Scientist: The target is a response regulator from Thalassospira, with this sequence: MPVGNDLLIVGVDDDPKSLVLLKRIVESGGFSFQGVSSGKDLLKLLKTKRPRIILMDIMMPDMNGFETAINVRTQFPDLSCAIIYVTARQGEEDLRGGVAAGGNDFVLKPINREKLMSRIEKWVGRAHTIKTAI

The starting minibinder is: SEERKRAIAKRYSEIFREVSEFFQKWIRRAIREGASQEEVNKVRDFWIKTSRAMLNAYKKALKQ

The predicted pose of the binder on its target:
Amino acid sequence: MPVGNDLLIVGVDDDPKSLVLLKRIVESGGFSFQGVSSGKDLLKLLKTKRPRIILMDIMMPDMNGFETAINVRTQFPDLSCAIIYVTARQGEEDLRGGVAAGGNDFVLKPINREKLMSRIEKWVGRAHTIKTAI
Amino acid sequence: SEERKRAIAKRYSEIFREVSEFFQKWIRRAIREGASQEEVNKVRDFWIKTSRAMLNAYKKALKQ
Repeated sequence: MPVGNDLLIVGVDDDPKSLVLLKRIVESGGFSFQGVSSGKDLLKLLKTKRPRIILMDIMMPDMNGFETAINVRTQFPDLSCAIIYVTARQGEEDLRGGVAAGGNDFVLKPINREKLMSRIEKWVGRAHTIKTAI
Repeated sequence: SEERKRAIAKRYSEIFREVSEFFQKWIRRAIREGASQEEVNKVRDFWIKTSRAMLNAYKKALKQ
């Protein structure tokens, strides 16, 4: 039983199948989930919602995940949320540099439920320690 | 204050270096694996857009 976790997790991915999978995994862990299909839609959502964690696809066509994370950090400097990148194309060691671009961690596609939940659990307890300015 | 601006410049310089290394490794790996020039150019475009967003954030942080 998840303890104290009515917290919102937001997924950002232009592929609706990816959002459906993320929703199922996140909700199975006892968290609330909302999906959006673009960085611009995420920025609109953040005007009214304060997620604890954002699961962010990198390879989006108009505003990529790195651009989106930087915009989150600059437009919402008081929002203490973790940004976890979700990506298909980088080796684990190569992704460490990408974490610095406004993000905090990463998970590789295809999504492994146990690895994703481990990252979520890690950051649910740490969101208050996240630096909100770039 | 001058110390504040120097700290912000140092922090952003470190971030720019880390992002640059990430994209350089990505491009080098893509070329090694046979990516077309078009595929490599898409990665460079992501790098340029990311750098532009970071520069804008840096300028905002330096305002008086």

Colleague: All structures and binding outcomes here are computed, not measured.

Scientist: What does F to A at binder position 22 do?

Colleague: It is predicted to diminish binding. In the binder's first helix, F22 rests against the target's F66 and L95. Alanine leaves no reliably placed complex to examine, so the cause is uncertain. The starting design remains the current lead.

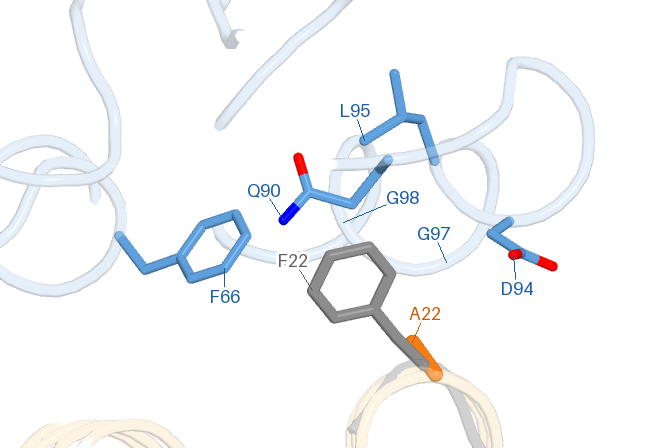
F to A at position 22, overlaid on the earlier pose, with the old side chain gray, the new one orange and target residues, including F66 and L95, blue. Each close-up shows one of several predicted models, with close polar atoms joined by dashes; a bond that most other predictions lack is treated as absent in the text.

Scientist: And K to E at position 60, in the second helix?

Colleague: That design is predicted to bind more weakly. K60 has no consistent target partner, and the glutamate version has no dependable placement, so contacts don't explain the cost of reversing the charge.

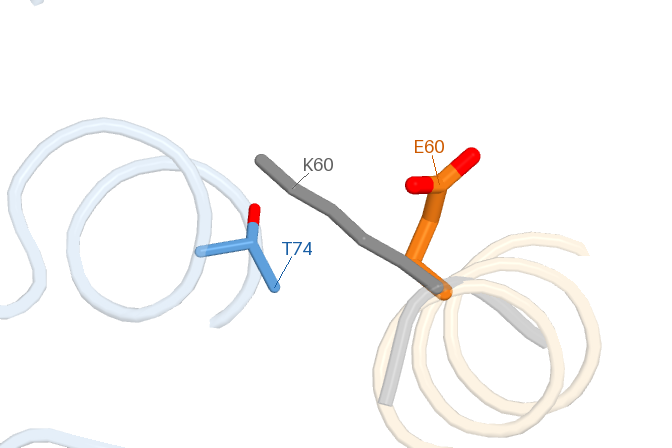
K to E at position 60, overlaid on the earlier pose beside target T74.

Scientist: How about F to T at position 22?

Colleague: The modelled interface deteriorates. A small, polar, branched side chain replaces the ring that meets target F66 and L95, and the binder's placement becomes uncertain.

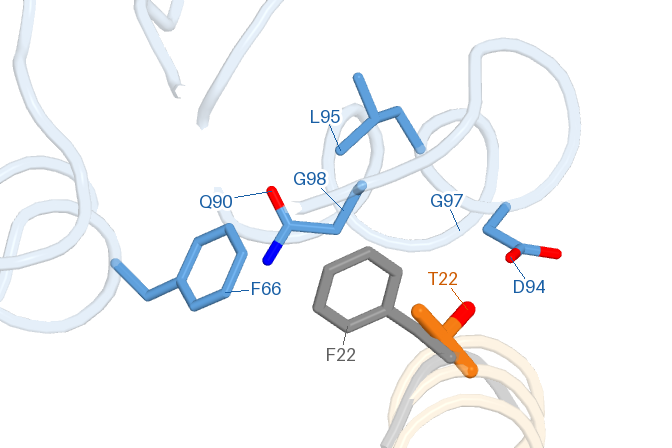
F to T at position 22, overlaid on the earlier pose near target F66 and L95.

Scientist: What about K to I at position 60?

Colleague: This mutation is predicted to boost binding, and the current lead now carries it. Neither lysine nor the hydrophobic isoleucine consistently touches the target here, so there is no direct contact to credit.

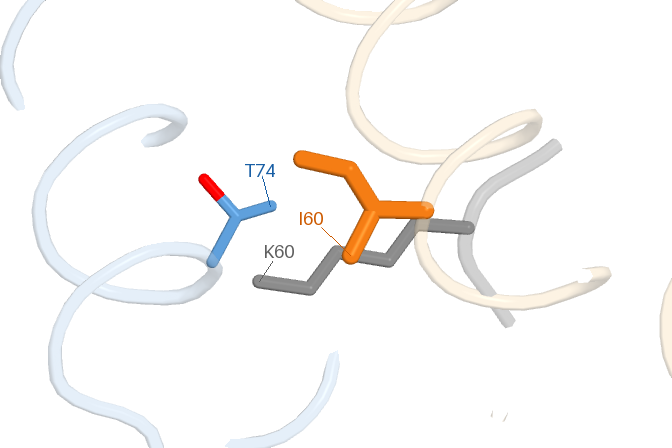
K to I at position 60, beside target T74.

Scientist: What happens with T to N at position 50?

Colleague: It is predicted to destabilize the complex greatly. T50, in the second helix, sits against target F66, while the asparagine design cannot be placed reliably. Asparagine is more polar and lacks threonine's methyl group, which may make it a poor neighbour for that ring.

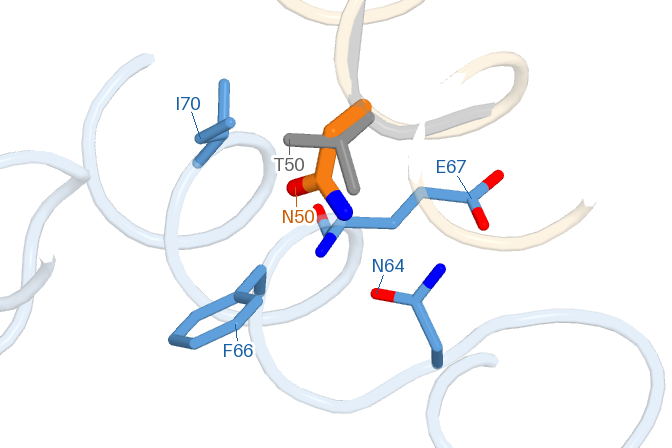
T to N at position 50, overlaid on the earlier pose near target N64 and F66.

Scientist: And F to G at position 22?

Colleague: The design is predicted to bind more tightly and becomes the current lead, keeping I60. F22 lies against target F66, D94, L95 and G98, whereas glycine only grazes D94. Elsewhere, binder I15 gains contact with target A133. The helix may settle differently, but removing bulk is not a sufficient explanation: alanine and threonine both fare worse than phenylalanine, albeit in designs with K60.

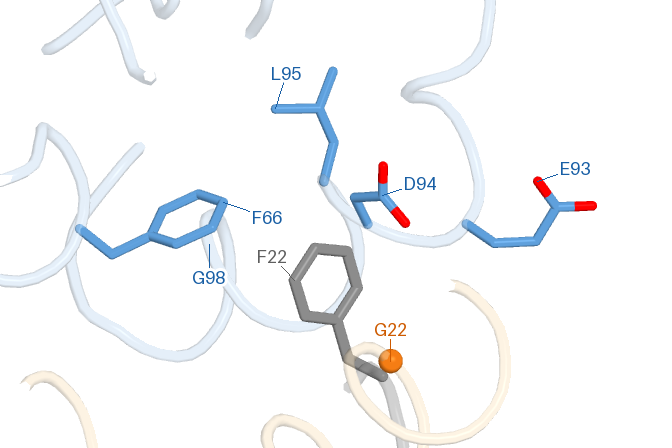
F to G at position 22, near target F66, D94 and L95.

Scientist: What does Y to V at position 12 do?

Colleague: It is predicted to diminish binding sharply. Y12, in the first helix, leans on target I134. With valine no trustworthy arrangement emerges, perhaps because the shorter side chain cannot reach that hydrophobic partner.

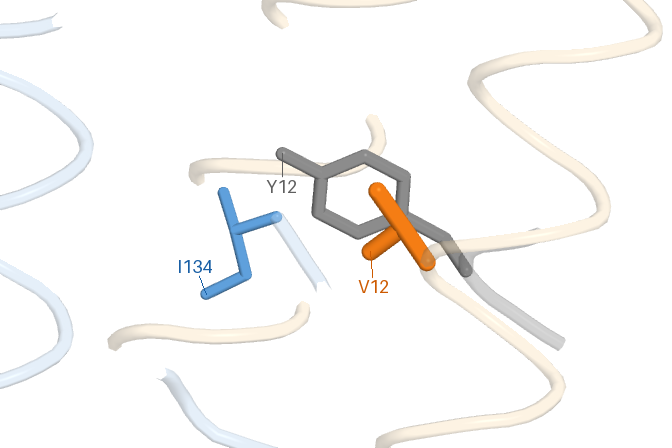
Y to V at position 12, overlaid on the earlier pose beside target I134.

Scientist: How does W to R at position 26 fare?

Colleague: The modelled interface deteriorates badly. This first-helix tryptophan presses against target M59 and D94, while arginine merely brushes them and Q90. Binder I15 shifts from target A133 to I134, and binder F46 picks up target I58 and F66, but these apparently cannot replace the broad ring's packing.

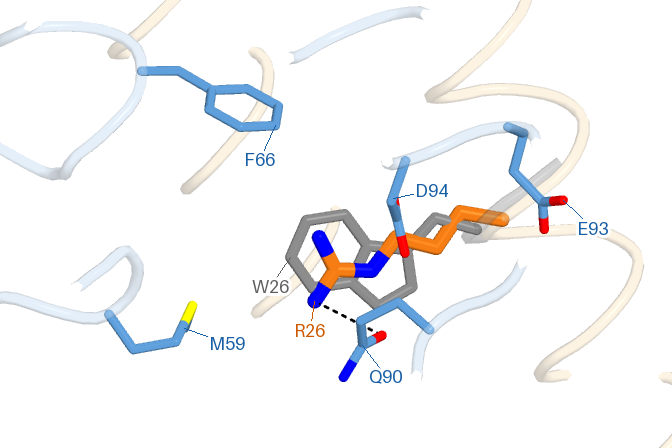
W to R at position 26, near target M59, Q90 and D94.

Scientist: And W to K at position 26?

Colleague: That design is predicted to bind far more weakly, with no clear placement on the target. Together with arginine, it suggests that a flexible positive side chain is a poor substitute for an aromatic face beside target M59, even with the acidic D94 nearby.

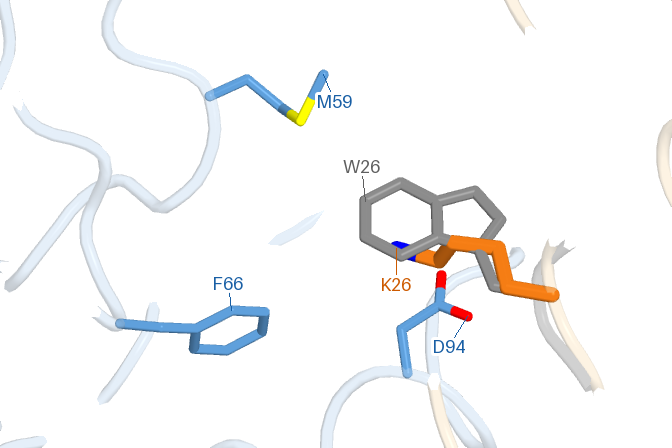
W to K at position 26, overlaid on the earlier pose near target M59, F66 and D94.

Scientist: What about R to K at position 29?

Colleague: It is predicted to destabilize the complex. From the first helix, R29 forms salt bridges with target E93 and D94, lies against Q90 and hydrogen-bonds to its backbone. Lysine keeps only the D94 bridge, probably because its single amine cannot span as many partners as arginine's guanidinium group. Binder I15 again trades target A133 for I134.

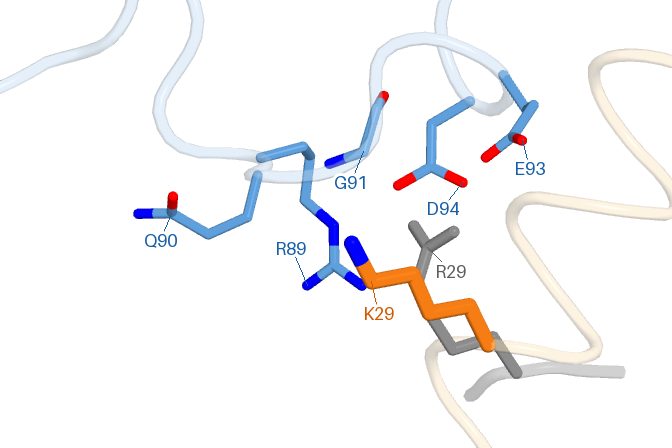
R to K at position 29, near target Q90, E93 and D94.

Scientist: What comes of R to W at position 11?

Colleague: The mutation is predicted to diminish binding. R11, in the first helix, skims target A133 and I134, while tryptophan finds no lasting partner, and binder I15 loses A133. Binder F46 gains target I58 and F66, and binder T50 gains a hydrogen bond to target N64, so the contacts give no clear explanation.

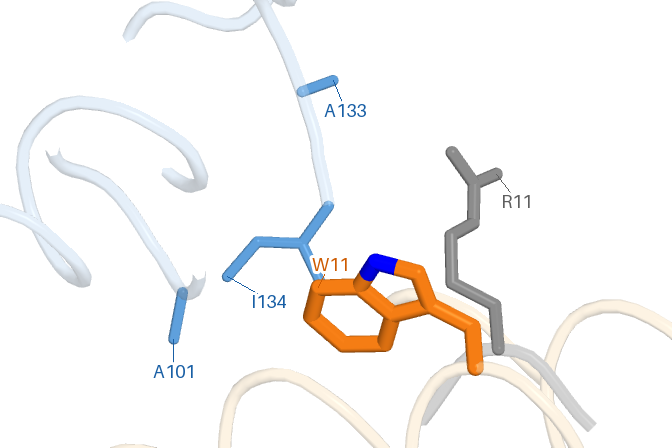
R to W at position 11, near target A133 and I134.

Scientist: And E to Y at position 39?

Colleague: The modelled interface improves, so Y39 joins G22 and I60 in the current lead. Glutamate has no regular partner at this second-helix position, but tyrosine lies against target M59 and R89 and hydrogen-bonds to R89. A ring with a polar tip plausibly suits that mixed surface. Binder R11 also gains a hydrogen bond to the target's I134 backbone and binder W26 reaches target F66, though binder I15 loses target A133.

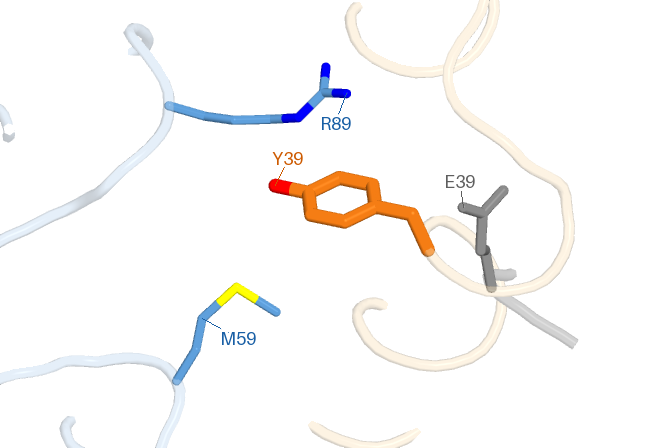
E to Y at position 39, near target M59 and R89.

Scientist: How about A to Q at position 57?

Colleague: That design is predicted to bind much more weakly. A57, in the second helix, touches target T74. Glutamine adds contacts with target I70 and I134 and a hydrogen bond to T74, but binder I60 loses the T74 contact it has in the current lead. The longer side chain may wedge the surfaces apart despite its extra contacts.

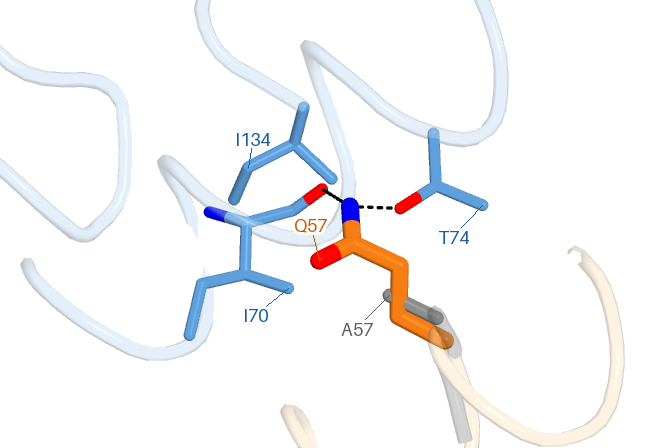
A to Q at position 57, near target I70, T74 and I134.

Scientist: What does F to M at position 46 do?

Colleague: It is predicted to stabilize the complex and is carried into the current lead. Methionine keeps this second-helix position's contacts with target M59 and N64 and adds F66, perhaps because a flexible hydrophobic chain fits better than a rigid ring. Binder I15 regains target A133, while binder R11 and A57 lose target I134 and T74, respectively.

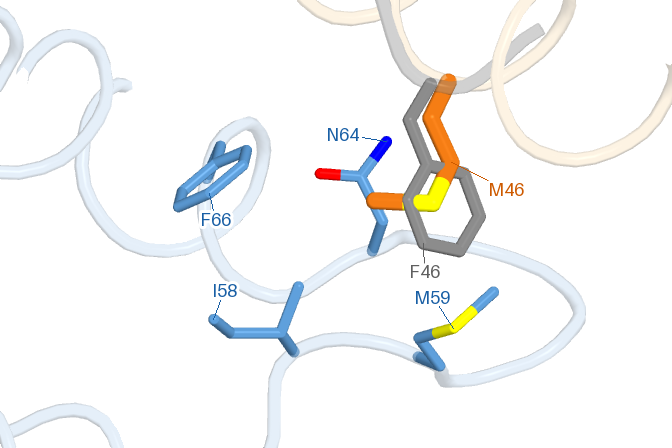
F to M at position 46, near target M59, N64 and F66.

Scientist: And K to R at position 25?

Colleague: Predicted binding is essentially unchanged, so K25 stays. Both side chains reach from the first helix to rest on target E93. Only lysine forms a salt bridge with it, suggesting that this bridge contributes little.

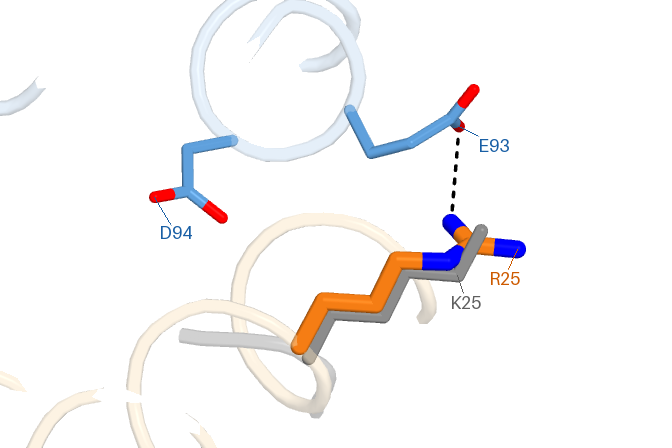
K to R at position 25, near target E93 and D94.

Scientist: What happens with A to L at position 53?

Colleague: The modelled interface deteriorates. Either residue meets target E67 and I70 from the second helix, so leucine adds bulk without finding a new partner. Crowding may be responsible, although binder W26 gains contact with target M59.

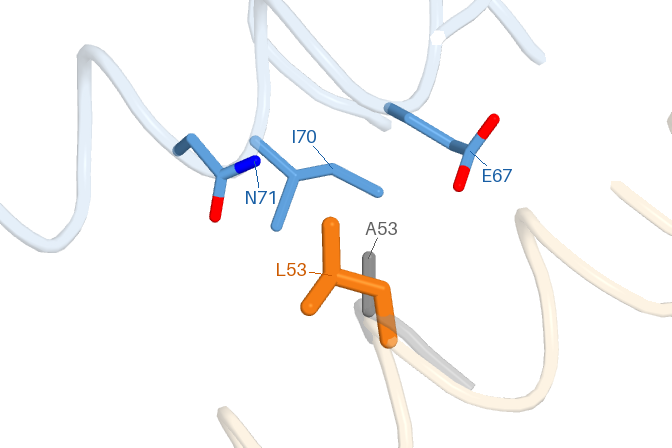
A to L at position 53, near target E67 and I70.

Scientist: How about E to Y at position 18?

Colleague: Predicted binding holds about level, and the current lead keeps E18. Either side chain at this first-helix position only skims target G97 and A100. Binder W26 gains target M59 while binder R29 loses its salt bridge to target D94, changes that may offset each other.

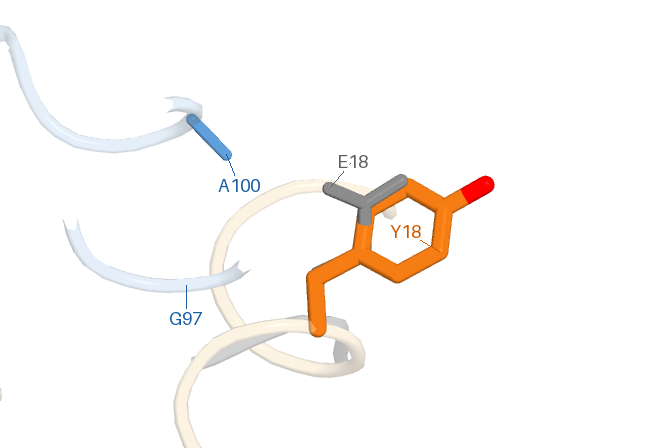
E to Y at position 18, near target G97 and A100.

Scientist: Which design is best overall?

Colleague: The one combining G22, Y39, M46 and I60. Its interface is modelled with confidence, and it is predicted to bind far more tightly than the start. Its sequence is: SEERKRAIAKRYSEIFREVSEGFQKWIRRAIREGASQEYVNKVRDMWIKTSRAMLNAYKIALKQ

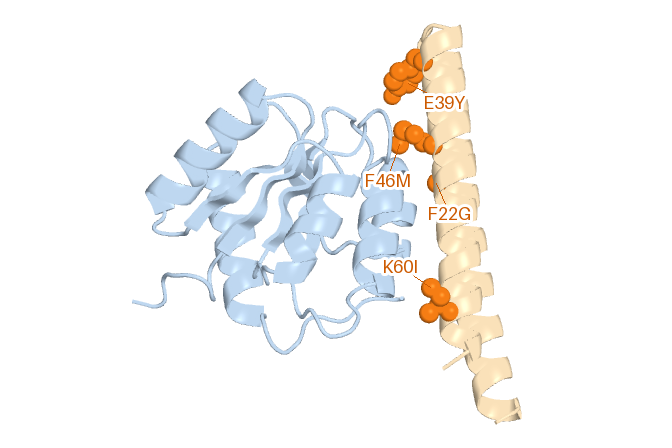
The whole final complex, with the target pale blue, the binder pale orange and side chains that differ from the start as orange spheres.

Scientist: So what does this target want from a binder?

Colleague: The predictions favor hydrophobic packing around target F66 and M59. Binder F23, W26, M46 and T50 surround F66, while Y39, K42 and M46 cover M59. The preferred side chains are aromatic at 26 and 39, flexible methionine at 46, and threonine over asparagine at 50. Further along, binder Y12 reaches target I134 with its large ring, I15 meets target A133, and M54 meets target I70 and A101.

Opposite the target's acidic E93 and D94, the favored design has positive side chains: arginine at 29, and either lysine or arginine at 25. The predictions also favor keeping alanine at 53 and 57, and, for less clear reasons, glycine at 22 and isoleucine at 60. They disfavor positive charge in place of W26, valine at 12, tryptophan at 11, alanine or threonine at 22, glutamate at 60, and extra bulk facing target I70 and T74.